Researcher: The target is a DUF6455 domain-containing protein from Rhodobacterales, with this sequence: MTTSLFETTIGAFEERMALRRKMLNVTGVTLPKRRIPKDVEDKIRDTIINCYECKSGETCASWLATAEDGVPPPAFCPNRDTILRLKADGYTQEPGA

The starting minibinder is: SKIIKKFKYKLAKLFAREMGIDFDEEEESEEEEEEVVEKIVKAMGPKERKLFNKPVREFKKLL

Modeller: All the structures and binding effects discussed here are computed predictions, not measurements.

Researcher: What's your best estimate: does E35A in the binder strengthen, weaken or preserve binding?

Modeller: Preserves it, by this estimate. Neither glutamate nor alanine at this helix 2 position makes steady contact with the target. The starting sequence remains the working design.

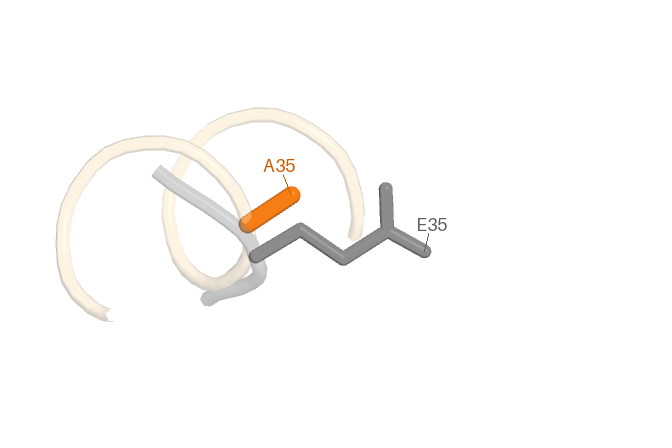
E35A, with the old side chain gray and the new one orange; target residues, blue in close-ups, are too distant to appear here. The close-ups each come from a single predicted structure, whose polar contacts are dashed; the discussion ignores those that don't recur across predictions.

Researcher: Is the variant with E58F and L63H predicted to bind more strongly?

Modeller: Yes, it appears to. Position 58 in helix 3 has no steady target contact before or after, while the terminal histidine rests against target T2, which leucine only grazed. That closer fit may help, but the substitutions aren't separated. Both enter the working design.

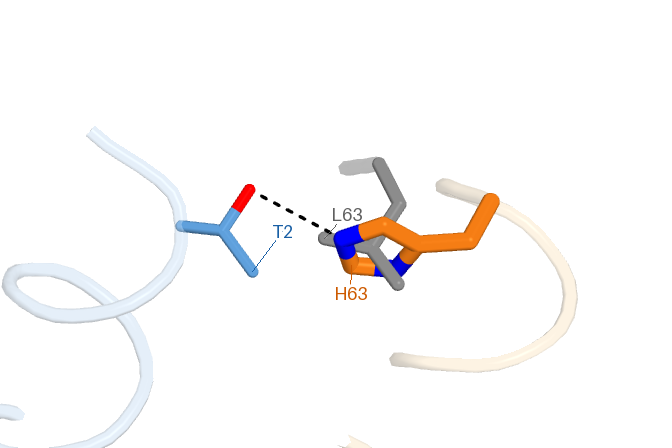
L63H beside target T2.

Researcher: I'm curious whether E48P with K54Y holds the target more firmly than the working design does.

Modeller: No, less firmly, as modelled. In helix 3, position 48 loses its contact with target R45, and position 54 its faint touch on target E53. Binder L51 also leaves target I49 and E53. Proline might disturb the local backbone, though either substitution could be responsible. Neither is kept.

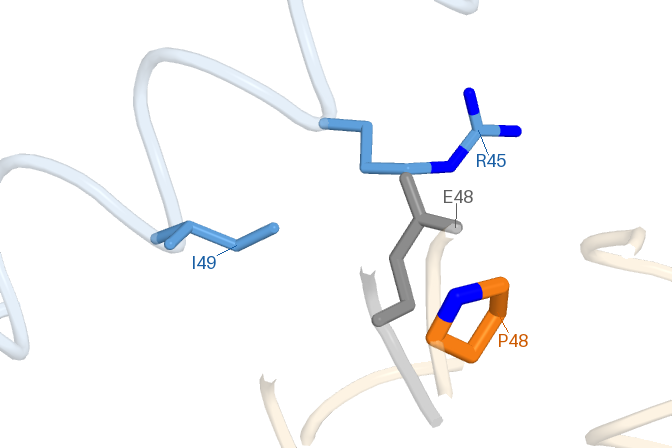
E48P with target R45 and I49.

Researcher: Is L14H predicted to strengthen or weaken binding?

Modeller: Predicted to strengthen it. Like leucine, histidine in this helix 1 position lies against target I10, F13 and E14, but it adds a hydrogen bond to E14. A ring with polar nitrogens plausibly suits this partly greasy, partly acidic patch. H14 is carried forward.

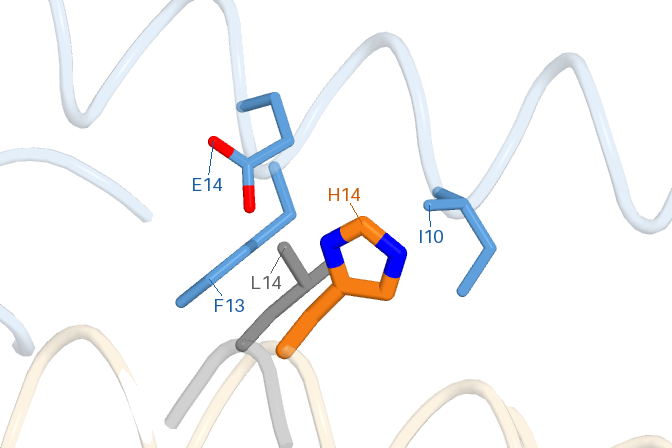
L14H with target I10, F13 and E14.

Researcher: How's binding affected by E18D with P55I?

Modeller: Positively, in the prediction. The shorter acid in helix 1 gives up target F13 but keeps the salt bridges to target R20 and R21. In helix 3, isoleucine settles against target Y52, which proline hardly reached. Better nonpolar contact or a more regular helix could explain the gain, though neither substitution is isolated. Both are kept.

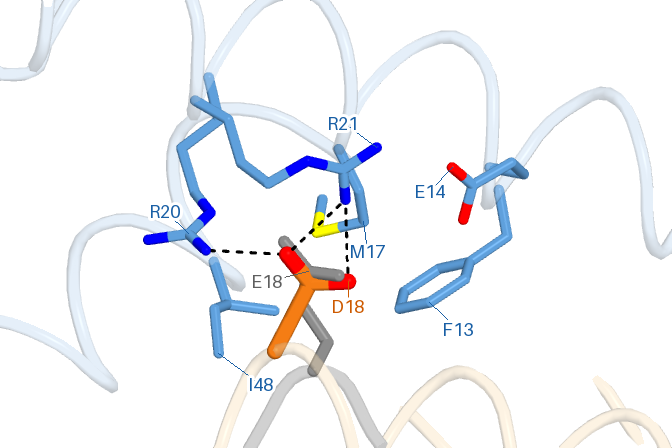
E18D with target F13, E14, M17, R20, R21 and I48.

Researcher: Would you estimate that D18W with A43E strengthens, weakens or preserves binding?

Modeller: Weakens it greatly, by this estimate, and no reliable bound arrangement emerges. Tryptophan cannot replace the aspartate's salt bridges to target R20 and R21. Binder A43, in helix 2, had a backbone hydrogen bond to target R45, so that change may matter too. Both are dropped.

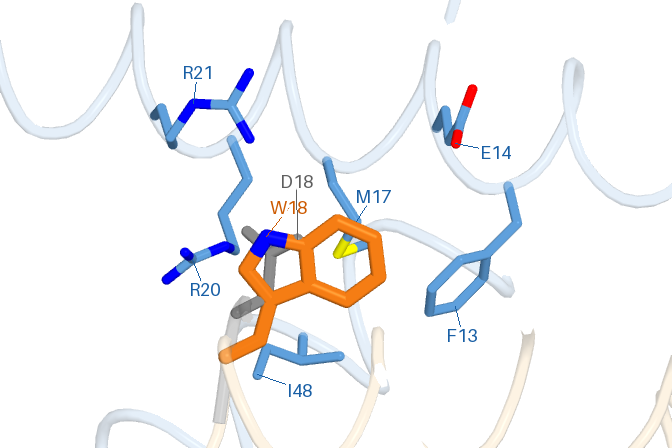
D18W with target F13, E14, M17, R20, R21 and I48.

Researcher: Is the variant with K10A and E48F predicted to bind more strongly?

Modeller: No, it appears far weaker, with no dependable placement on the target. Binder K10 had a salt bridge to target E7 and touched target F6 and I10, while binder E48 had one to target R45. Both charges disappear, but their separate costs are unknown. The working design stands.

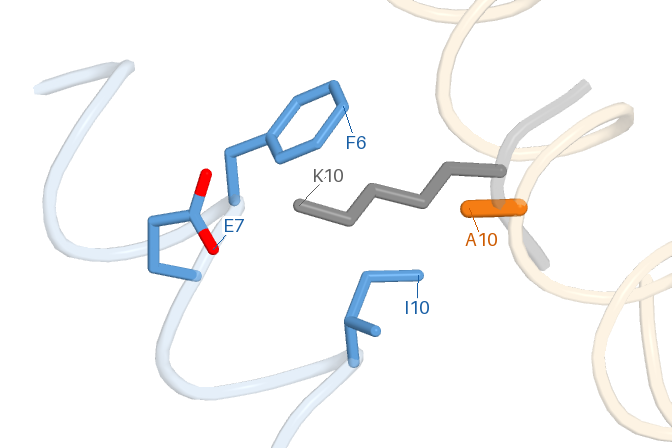
K10A laid onto the earlier design's pose, with target F6, E7 and I10.

Researcher: Does I3L with F15I leave the target bound more firmly?

Modeller: No, far less firmly in the prediction, which cannot place the binder with confidence. In helix 1, I3 contacted target T2 and F6, and F15 met target F13. The replacements are still hydrophobic, so shape probably matters at one or both positions. Neither is adopted.

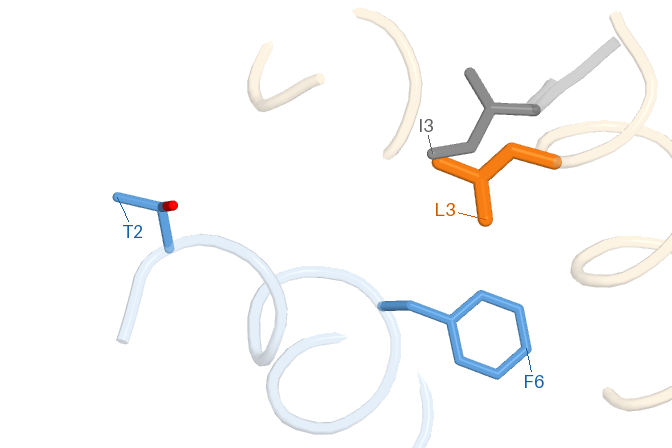
I3L with target T2 and F6.

Researcher: Is F23V with L51A predicted to strengthen or weaken binding?

Modeller: Predicted to weaken it sharply, leaving the complex uncertain. Binder L51 in helix 3 lay against target I49 and Y52, which alanine is probably too small to cover. Loop residue F23 had no steady target contact but might support the binder's fold. Both substitutions are discarded.

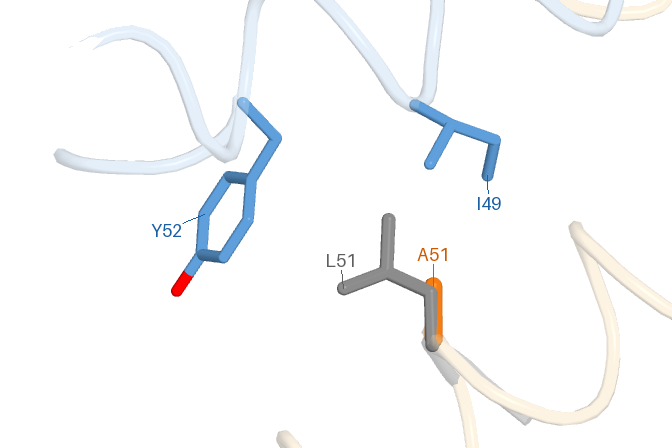
L51A laid onto the earlier design's pose, with target I49 and Y52.

Researcher: How's binding affected by K10E?

Modeller: Positively, as computed. This helix 1 position keeps target F6 but loses target I10 and the salt bridge to target E7, so the contacts don't explain the gain. That bridge does seem dispensable. E10 joins the working design.

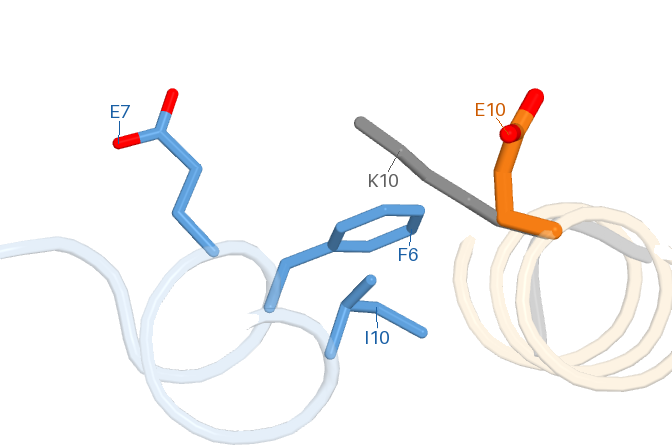
K10E with target F6, E7 and I10.

Researcher: By your estimate, does D18E with H63Q strengthen, weaken or preserve binding?

Modeller: Preserves it, by this estimate. Either acid pairs with target R20 and R21, suggesting that charge matters more than length here. Binder H63 by now only brushes target L5, as does glutamine. The working design keeps D18 and H63.

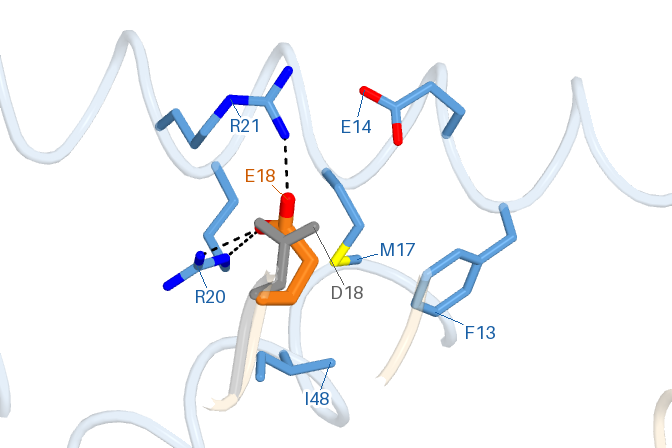
D18E with target F13, E14, M17, R20, R21 and I48.

Researcher: Is the variant with F15W and F59I predicted to bind more strongly?

Modeller: No, it appears much weaker. Tryptophan keeps target F13 and adds I48, while isoleucine in helix 3 keeps target L5 and F6 and adds T9. However, binder E10, M19 and F58 lose target F6, I48 and T9, respectively. The new shapes may displace their neighbours. Neither is kept.

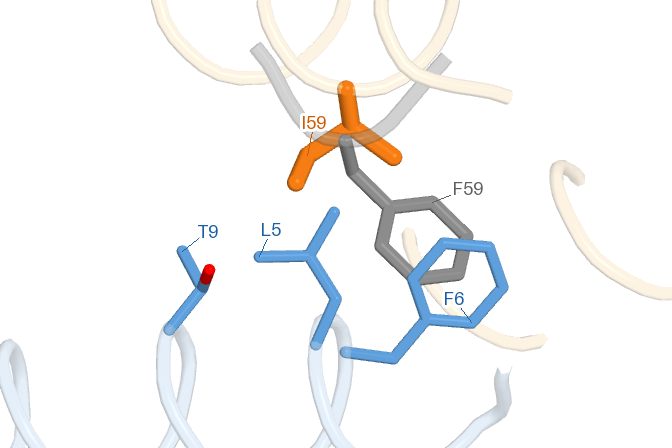
F59I with target L5, F6 and T9.

Researcher: I'd appreciate your view on whether I40V holds the target more firmly.

Modeller: No, less firmly, as modelled. Neither residue at this helix 2 position steadily touches the target, yet binder L11 loses target F13 and binder M19 loses target I48. The smaller valine may alter the internal packing that positions them. I40 stays.

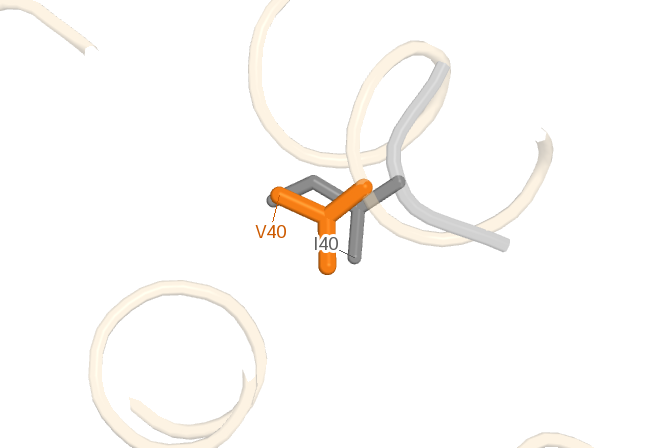
I40V, with no target residue near enough to draw.

Researcher: Is G20Q predicted to strengthen or weaken binding?

Modeller: Predicted to weaken it. The loop glycine had no steady target contact, and glutamine only skims target P32, K33 and I36. Glycine may permit a turn that glutamine strains, though the contacts give no clear cause. G20 stays.

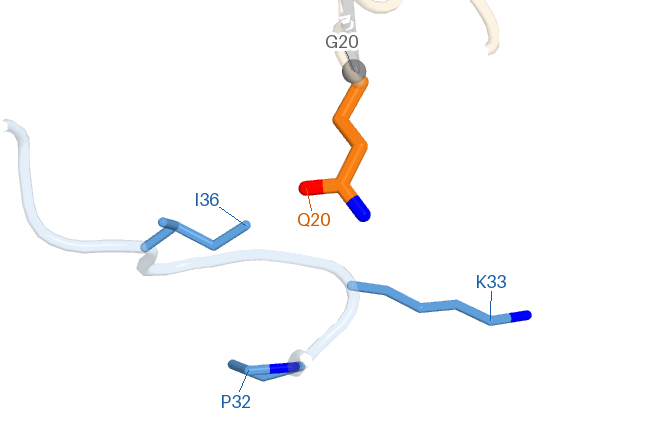
G20Q with target P32, K33 and I36.

Researcher: How's binding affected by E48N with I55L?

Modeller: Very negatively, in the prediction. Asparagine hydrogen-bonds to the backbone of target R45 and touches target I49, but the salt bridge to R45 is gone. Leucine meets target Y52 as isoleucine did. The lost charge is a plausible cause, though leucine's shape could contribute. Neither is carried forward.

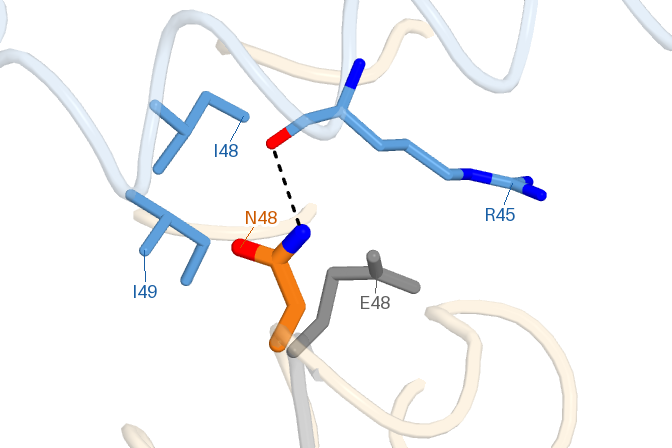
E48N with target R45, I48 and I49.

Researcher: What's your estimate for K47R with E48R: stronger, weaker or preserved binding?

Modeller: Far weaker, by this estimate. These helix 3 positions had salt bridges to target D46 and R45, respectively. The binder now sits differently, its R47 pairing with target E41 and its R48 hydrogen-bonding to the backbone of target P32 and R34. Repulsion from target R45 may drive the move. The working design is unchanged.

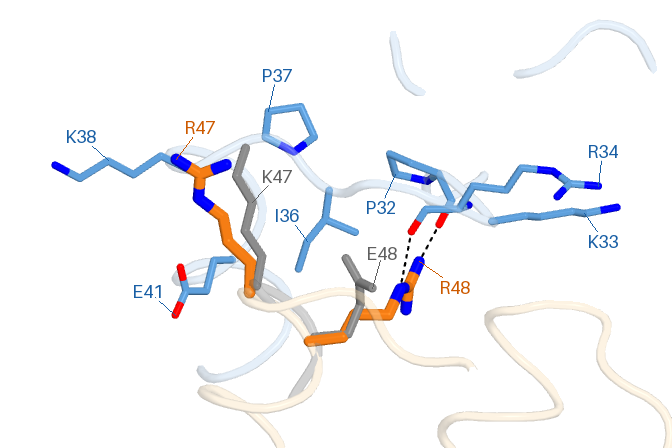
K47R and E48R, with the old binder laid onto the new pose, beside target P32, K33, R34, I36, P37, K38 and E41.

Researcher: Is the variant with M19W and E48W predicted to bind more strongly?

Modeller: No, it appears far weaker and has no trustworthy docked structure. Binder M19, ending helix 1, lay against target R45 and I48, and binder E48 paired with that same arginine. Two bulky rings may crowd this spot while also removing the acid. Both are dropped.

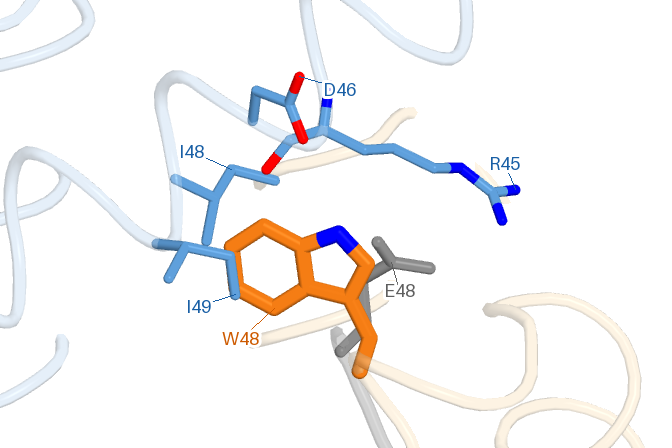
E48W laid onto the earlier design's pose, with target R45, D46, I48 and I49.

Researcher: Does M19V with H63N leave the target bound more firmly than the working design does?

Modeller: No, much less firmly, as computed. Valine still contacts target R45 and I48, and asparagine loses only a glancing touch on target L5. That hardly explains so large a drop, though valine may fill the space or suit the helix less well than methionine. Neither is kept.

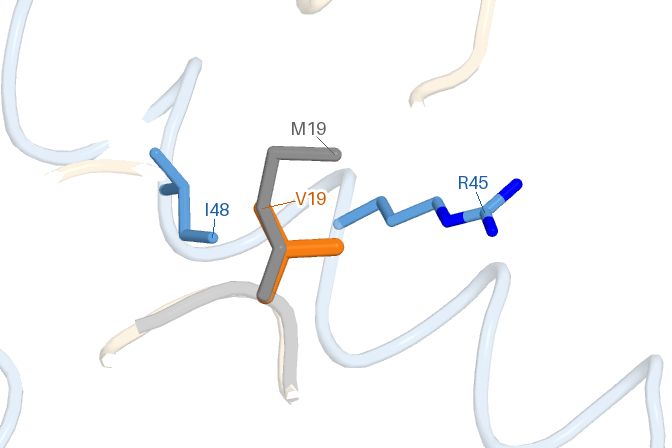
M19V with target R45 and I48.

Researcher: Which design comes out best overall?

Modeller: The one carrying K10E, L14H, E18D, P55I, E58F and L63H. It is predicted to bind far better than the start, with a confidently modelled interface: SKIIKKFKYELAKHFARDMGIDFDEEEESEEEEEEVVEKIVKAMGPKERKLFNKIVRFFKKLH

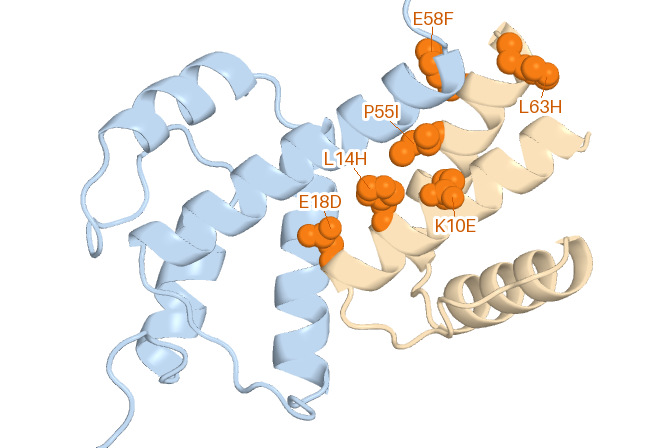
The final complex, with the target pale blue, the binder pale orange and side chains that differ from the start as orange spheres.

Researcher: What does this target want from a binder?

Modeller: The predictions favor well-fitted hydrophobic side chains along its helices. Binder I3, F7, L11, F15, F58 and F59 cover target L5, F6, T9, I10 and F13, while binder M19, L51 and I55 cover target I48, I49 and Y52.

Around these, they favor histidine at binder position 14 to hydrogen-bond with target E14, either acid at 18 for target R20 and R21, and glutamate at 48 for target R45, beside binder K47's pairing with target D46. Glutamate also beats lysine at binder position 10, for unclear reasons.

They disfavor I40V and G20Q, although the original residues make no steady target contact. Variants that remove the acid at binder 18 or 48, or reshape F15, M19, L51 or F59, also fare worse, but those substitutions all come in pairs, so each one's share is uncertain.